# Mutating a minibinder against an OmpR family regulator

The target was a DNA-binding response regulator of the OmpR family, from Alphaproteobacteria.

Target sequence: MTALPPSESVPPAHPRDRPLSGRRILVVEDEYLIAIEIERWLQEAGAEVAGPVPDAERALALIETEALDAAVLDVHLNGEPAYVIADRLTACGVPYLFATGEVRLAEGSDYRAHAVLGKPLLDDELLRAVSRLIAH

Starting binder sequence: MSERQRAARRLRAQLREAREAFERRGDLDELEEALIALAERFAELFPSYDEAELRAHMRSVARAYARDRSPENRARFERQGEYMAFIAERYL

Predicted starting complex, target first:
Amino acid sequence: MTALPPSESVPPAHPRDRPLSGRRILVVEDEYLIAIEIERWLQEAGAEVAGPVPDAERALALIETEALDAAVLDVHLNGEPAYVIADRLTACGVPYLFATGEVRLAEGSDYRAHAVLGKPLLDDELLRAVSRLIAH
Amino acid sequence: MSERQRAARRLRAQLREAREAFERRGDLDELEEALIALAERFAELFPSYDEAELRAHMRSVARAYARDRSPENRARFERQGEYMAFIAERYL
Repeated sequence: MTALPPSESVPPAHPRDRPLSGRRILVVEDEYLIAIEIERWLQEAGAEVAGPVPDAERALALIETEALDAAVLDVHLNGEPAYVIADRLTACGVPYLFATGEVRLAEGSDYRAHAVLGKPLLDDELLRAVSRLIAH
Repeated sequence: MSERQRAARRLRAQLREAREAFERRGDLDELEEALIALAERFAELFPSYDEAELRAHMRSVARAYARDRSPENRARFERQGEYMAFIAERYL
């Protein structure tokens, strides 16, 4: 029985309403402040976070070694690196979303589309989107 | 105006003022010191952020902008203020 994940500094803010408890979520984000916020929101919802990592090389390594339930991908990583990660997640059956949509996604692609444009992410929006990915 | 909104405004202003001073004087040491001071202030407000990592991050932002004032680097610089302000408005 595991009471809490081995977490660095995550406070036990929401122990009873943790909709992502037992889930492991990959976070790929190269902006430090955003990456830390996404990690905190997911951990407060009960998730374990793989990463956050800032690039495709590290992301692909985690995909190869971790049992992932979902991934949050930032399109700031260039179209090509983000698509390489998305393709690998698809091949592994791991659902994912894109967290920021200011970078145009490749036309005609079958990438799963939940892009949050230009505005700061809100924790409840991210958590709902991740929960929908996992619940399908 | 709430305390959160005032803090957010100050964080934005501090970063904007640092960039504008650099545009006028071209002084990288001054820009780095300003962004490091901003990192230290932010870490005081939000102790869950590692101050040393935040200082290193902000120094990197200053150096990137000073080296190349491309629209991409300017946008990345300005976004730091928006991210800090967003965090302050939500969590302070």

All structures and binding effects described here were predicted by computation, not measured in a laboratory.

## R9E

R9, in the binder's first helix, had no lasting contact with the target. In the prediction, R9E appeared inconsequential for binding. The glutamate also stayed clear of the target, which probably explained why reversing the charge mattered so little. The starting binder remained the working design.

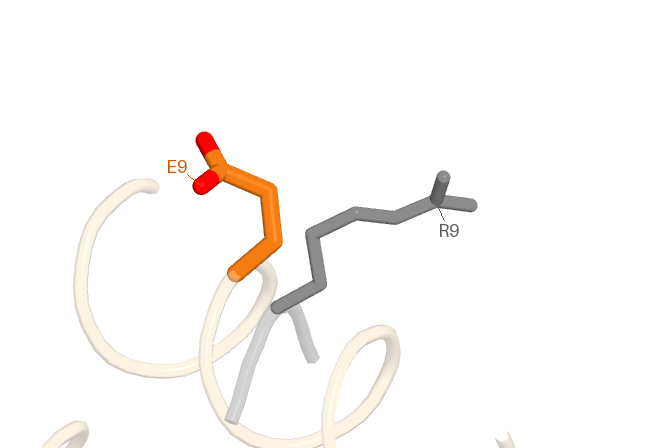
R9E, with no target residue near enough to draw; close-ups show old side chains in gray, new ones in orange and target residues in blue. Dashes in these pictures mark polar contacts in a single prediction; the text goes by what most predictions agree on, which may be fewer bonds.

## Y83L

Y83, in binder helix 4, lay against target E31, L33 and I34. Compared with the working design, Y83L had the advantage in predicted binding and was carried forward. Leucine kept the same partners, although binder R76 lost its salt bridge to target E31. A compact aliphatic side chain may have fitted this largely hydrophobic patch better than a phenol ring.

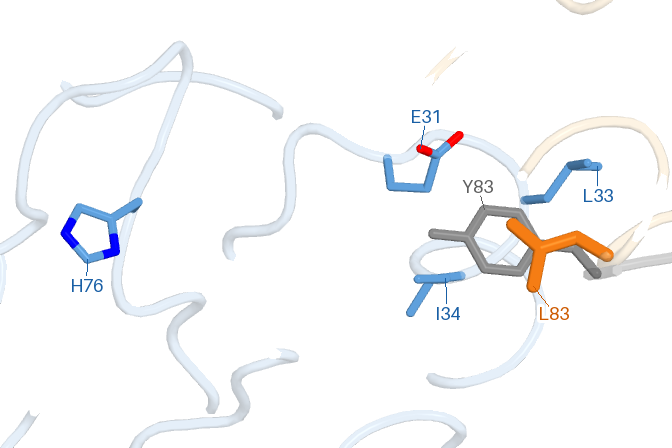
Y83L with target E31, L33, I34 and H76.

## S48F

Binder loop residue S48 only grazed target R40. With S48F, affinity was predicted to rise, and the mutation joined the working design. The phenylalanine rested against R40, plausibly because a ring offers broad contact with arginine's long side chain. Elsewhere, binder Y49 moved its hydrogen bond from target E37 to the L33 backbone, binder R90 engaged target E37 and W41, and binder M84 drew back from target L33.

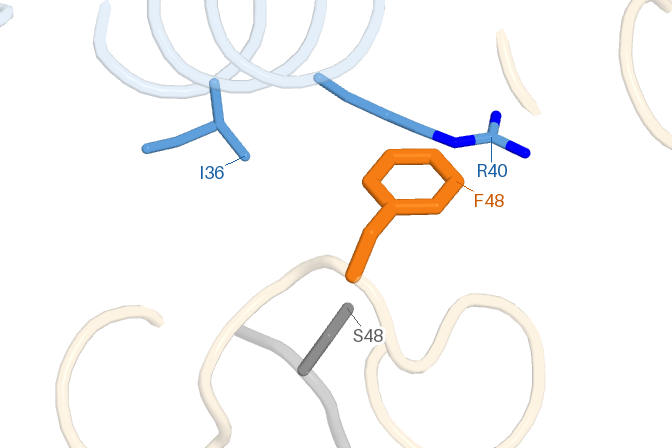
S48F with target I36 and R40.

## Q80N

Q80, in binder helix 4, hydrogen-bonded to target E31. Q80N appeared detrimental to predicted binding and was discarded. Asparagine lost that bond and merely brushed target L33. It offered the same amide on a chain one carbon shorter, so reach was the likely problem.

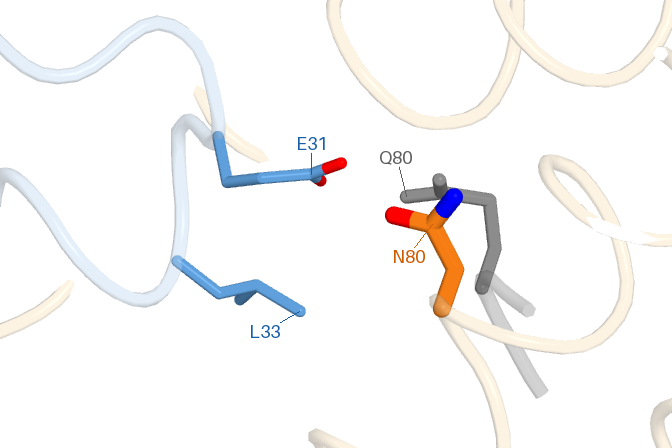
Q80N with target E31 and L33.

## M84F

M84, also in binder helix 4, was in marginal contact with target L33. Against M84F, the predicted advantage went to the working design. Phenylalanine made fuller contact with L33, but the binder shifted on the target. The rigid ring may have fitted only by disturbing the surrounding interface.

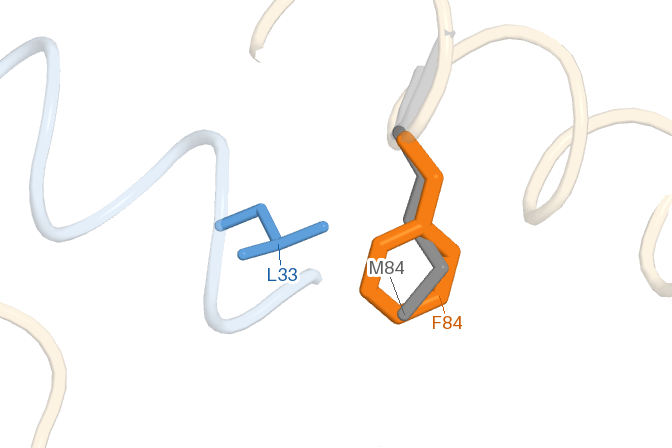
M84F with target L33.

## E53W

E53, in binder helix 3, hydrogen-bonded to target Y32. Affinity was expected to fall sharply if the binder carried E53W, so it was dropped. The variant could not be placed reliably on the target, leaving its contacts unknown. Losing the carboxylate, adding a bulky indole, or both could have been responsible.

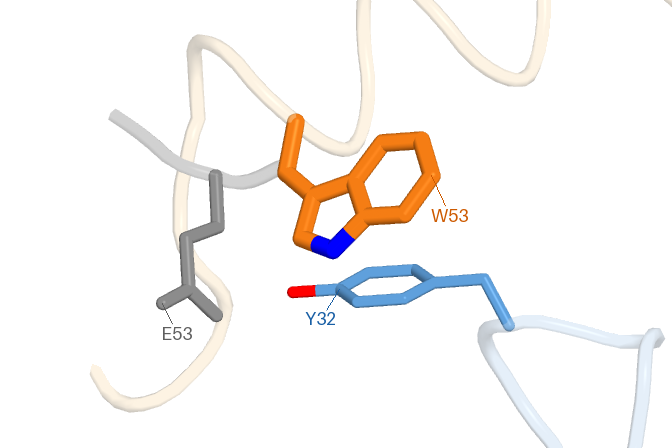
E53W with target Y32.

## L54N

The binder's neighbouring L54 sat against target Y32. L54N appeared to harm modelled binding and was not kept. Asparagine touched target Y32 and L33, and binder F42 and Y49 found new contacts. However, binder E53 lost its hydrogen bond to target Y32, while binder Y49 lost its backbone bond to target L33 and binder L83 its contact there. A polar amide probably suited this hydrophobic spot poorly.

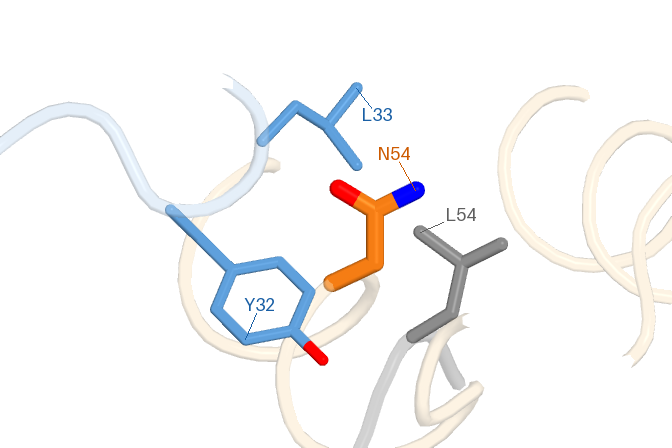
L54N with target Y32 and L33.

## Y49R

Binder loop residue Y49 nestled against target Y32, L33 and I36 and hydrogen-bonded to the L33 backbone. Between Y49R and the working design, predicted binding favored the working design by a wide margin. Arginine left that patch for a salt bridge with target E39, and binder F48 moved from target R40 to Y32. The ion pair apparently could not replace the ring's hydrophobic contacts.

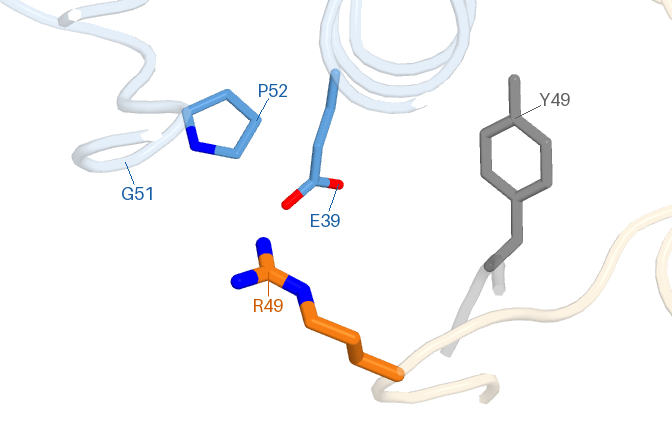
Y49R with target E39, G51 and P52.

## E53V/L83G/R90Y

Binder E53 hydrogen-bonded to target Y32, and binder L83 covered target E31, L33 and I34. R90, in binder helix 4, formed a salt bridge with target E37, leaned on W41 and hydrogen-bonded to the L121 backbone. With all three mutations, predicted affinity fell steeply, and the variant was set aside. No dependable arrangement of the complex emerged. Each change removed useful chemistry, and glycine can also destabilize a helix, so no single cause could be identified.

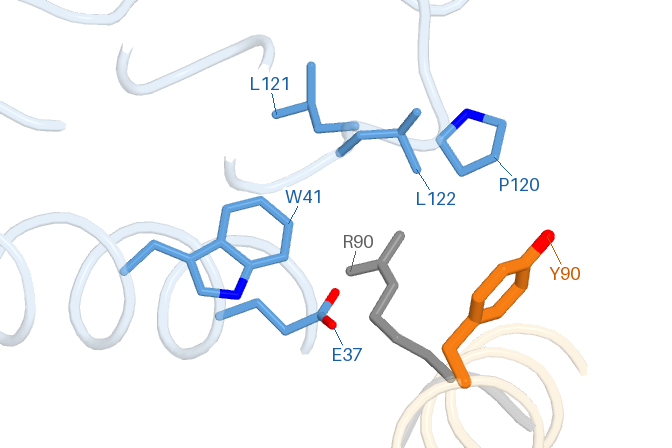
R90Y with target E37, W41, P120, L121 and L122.

## F48A

Binder F48 rested against target R40. F48A appeared detrimental in the prediction, and phenylalanine stayed. Alanine scarcely reached R40, the binder shifted, and its R90 exchanged target E37 and W41 for D123. This largely undid the changes seen with S48F, suggesting that the ring helped to position the binder.

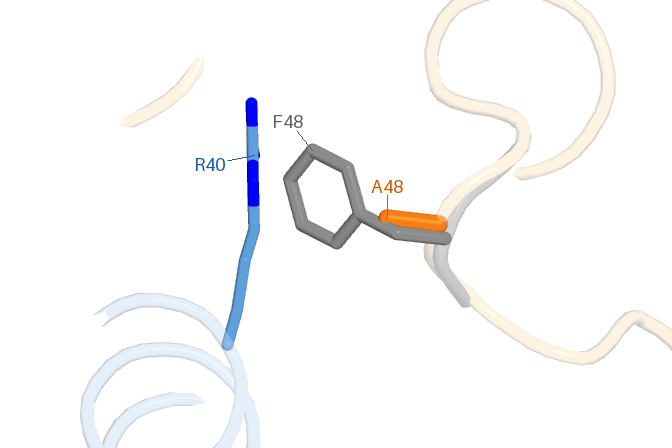
F48A with target R40.

## Y49F/Q80H/I87Y

Binder Y49 contacted target Y32, L33 and I36, and binder Q80 hydrogen-bonded to target E31. I87, in binder helix 4, lay against target E37. Set against this variant, the working design held a large advantage in predicted binding. The complex was too uncertain to interpret. A lost bond at binder position 80 or crowding at 87 was conceivable, but the three effects could not be separated.

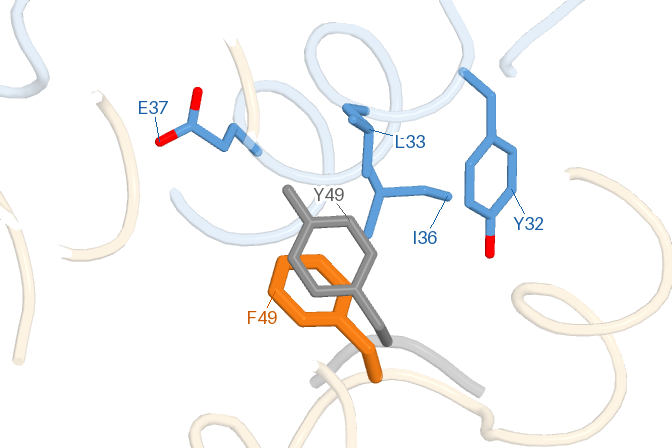
Y49F with target Y32, L33, I36 and E37.

## F48I/Y49K/Q80E

Binder F48 contacted target R40, binder Y49 covered target Y32, L33 and I36, and binder Q80 bonded to target E31. Were the binder to carry F48I/Y49K/Q80E, its affinity was expected to drop greatly, so the variant was rejected. No trustworthy binding geometry was found. Removing both loop rings and placing a negative charge near target E31 may each have contributed.

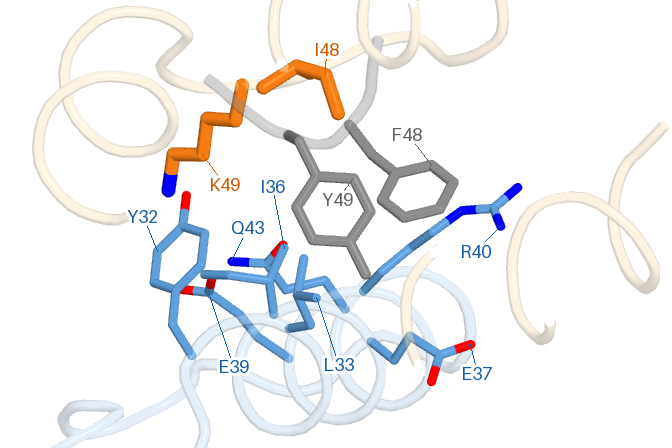
F48I and Y49K with target residues including Y32, L33, I36 and R40.

## H57F

H57, in binder helix 3, lay against target Y32. H57F appeared unfavorable for predicted binding and was left behind. Phenylalanine still touched Y32, while binder L83 lost contact with target L33. These small changes did not clearly explain the result.

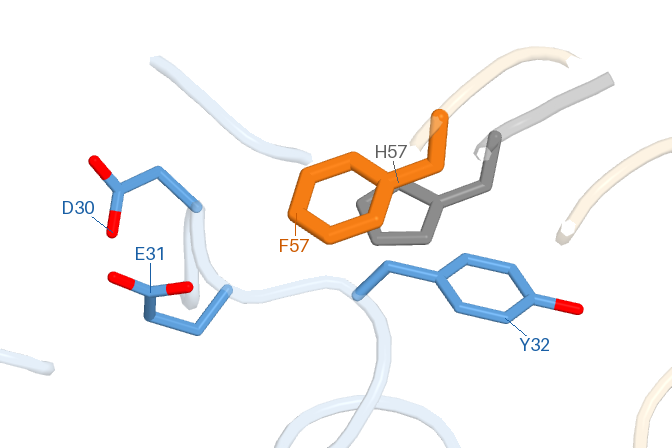
H57F with target D30, E31 and Y32.

## Y49F/F86A/Y91W

Binder Y49 covered target Y32, L33 and I36 and bonded to the L33 backbone. In binder helix 4, F86 touched target P120, and Y91 hydrogen-bonded to target E37 and W41. Here the predicted advantage went to the variant, which became the working design.

Binder F49 kept the hydrophobic contacts without the hydrogen bond, A86 had no lasting partner, and R90 lost its bond to target L121. Binder W91 retained a hydrogen bond to target E37 and spread across E37, R40, W41 and E44. The broad indole was a plausible source of the gain, but no variant isolated it.

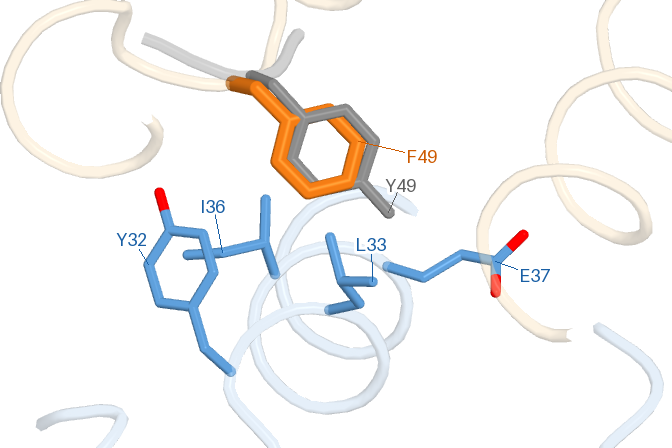
Y49F with target Y32, L33, I36 and E37.

## F48H

Binder F48 now lay against target I36 and R40. With histidine there, affinity was predicted to fall, and F48 was retained. Histidine still touched R40 and hydrogen-bonded to target E37 and R40, but it gave up I36, and binder W91 lost target E44. The new polar bonds seemingly did not repay the lost nonpolar contact.

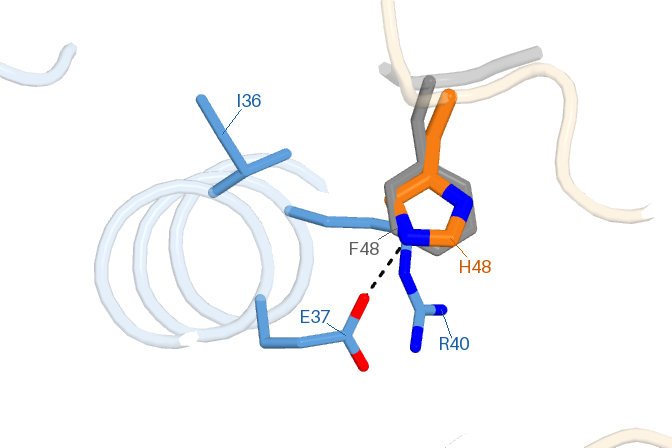
F48H with target I36, E37 and R40.

## F49Y/D50N/L54I

Binder F49 covered target Y32, L33 and I36, while the binder's loop residue D50 skimmed target Y32 and its L54 sat firmly against it. The combination appeared detrimental to computed binding and was not adopted. Binder Y49 kept only target I36, and binder N50 and I54 made just glancing contact with target Y32. Looser coverage of Y32 and L33 probably mattered, though no one mutation could be blamed.

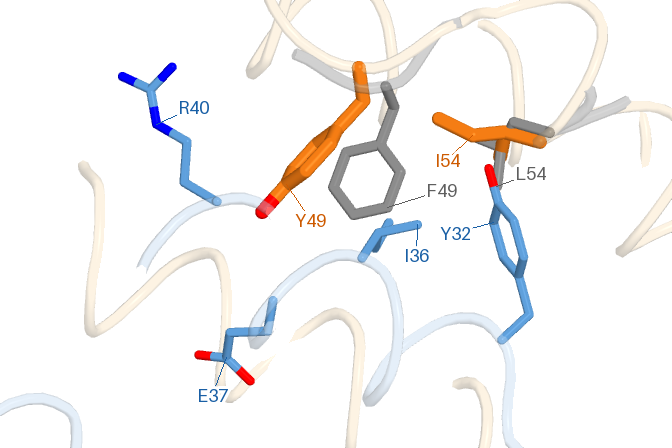
F49Y and L54I with target Y32, I36, E37 and R40.

## P47N

Binder loop residue P47 had no persistent target contact. P47N and the working design were roughly tied in predicted binding, so proline stayed. Asparagine only brushed target R40, probably too lightly to matter.

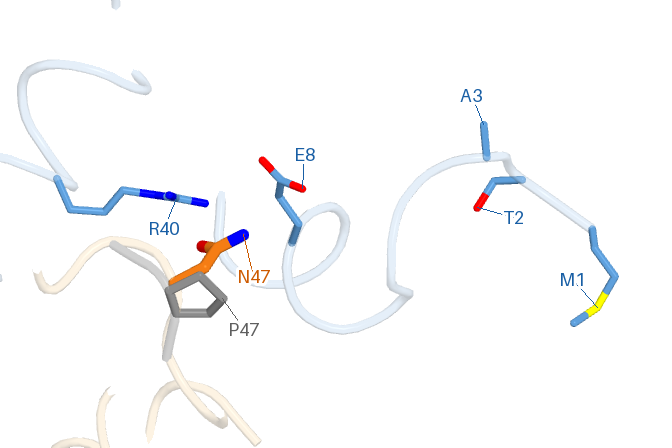
P47N with target M1, T2, A3, E8 and R40.

## P47D

The same proline, still without a target partner, was replaced by aspartate. Affinity was expected to hold steady, and the working design was unchanged. Despite its complementary charge, aspartate only grazed target R40 and formed no salt bridge, suggesting that this position lay at the fringe of the interface.

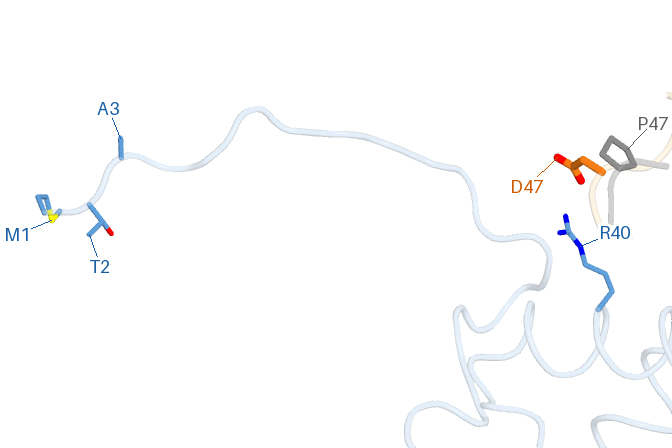
P47D with target M1, T2, A3 and R40.

## F49L/L83N/R90L

Binder F49 covered target Y32, L33 and I36, binder L83 contacted target E31, L33 and I34, and binder R90 engaged target E37 and W41. F49L/L83N/R90L appeared strongly detrimental to predicted binding and was discarded. The binder shifted: its L49 lost target L33, its N83 lost target E31, and its L90 formed no salt bridge. Binder E53 and W91 also lost their hydrogen bonds. New contacts from binder D50, L54 and R76 apparently could not offset such widespread disruption.

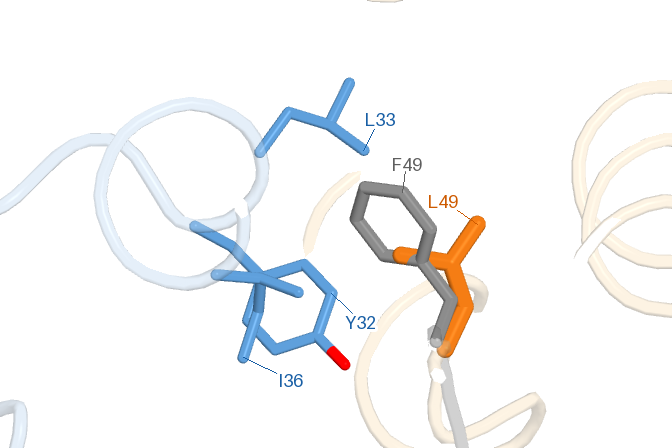
F49L with target Y32, L33 and I36.

## The final design

The best design overall carried S48F/Y49F/Y83L/F86A/Y91W. It was predicted to bind far better than the starting binder, with a confidently modelled interface.

Final binder sequence: MSERQRAARRLRAQLREAREAFERRGDLDELEEALIALAERFAELFPFFDEAELRAHMRSVARAYARDRSPENRARFERQGELMAAIAERWL

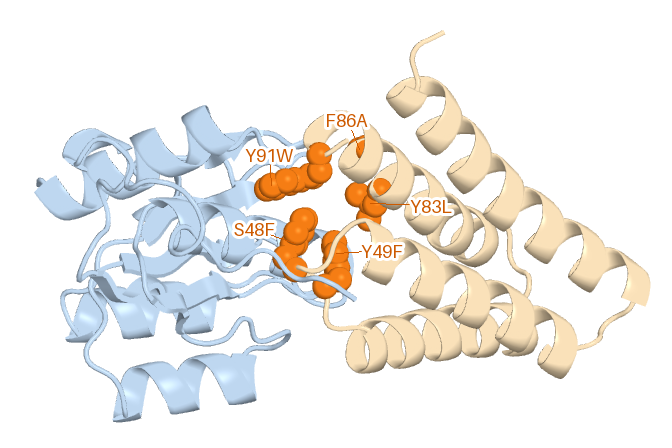
The final complex, with the target in pale blue, the binder in pale orange and the mutated side chains as orange spheres.

## What this target wanted from a binder

The predictions favored nonpolar coverage of the target helix bearing Y32, L33, I34 and I36. In the binder's loop, this meant phenylalanine at 48 against target I36 and R40, and an aromatic ring at 49 over target Y32, L33 and I36. Leucine suited binder position 54, beside target Y32, and position 83, beside target L33 and I34.

Around this patch, the favored binder used E53 and H57 to meet target Y32, and the full reach of Q80 to bond with target E31. Its R90 paired with target E37 and leaned on W41, while its W91 spanned target E37, R40, W41 and E44. Support for R90 and W91 came only from combined mutations. Binder positions 9 and 47 tolerated the changes tried.

The predictions argued against small or polar residues at binder position 48, positive charge at 49, asparagine at 54 or 80, tryptophan at 53, and phenylalanine at 57 or 84. A new hydrogen bond or salt bridge was not favored when it came at the expense of established hydrophobic contact.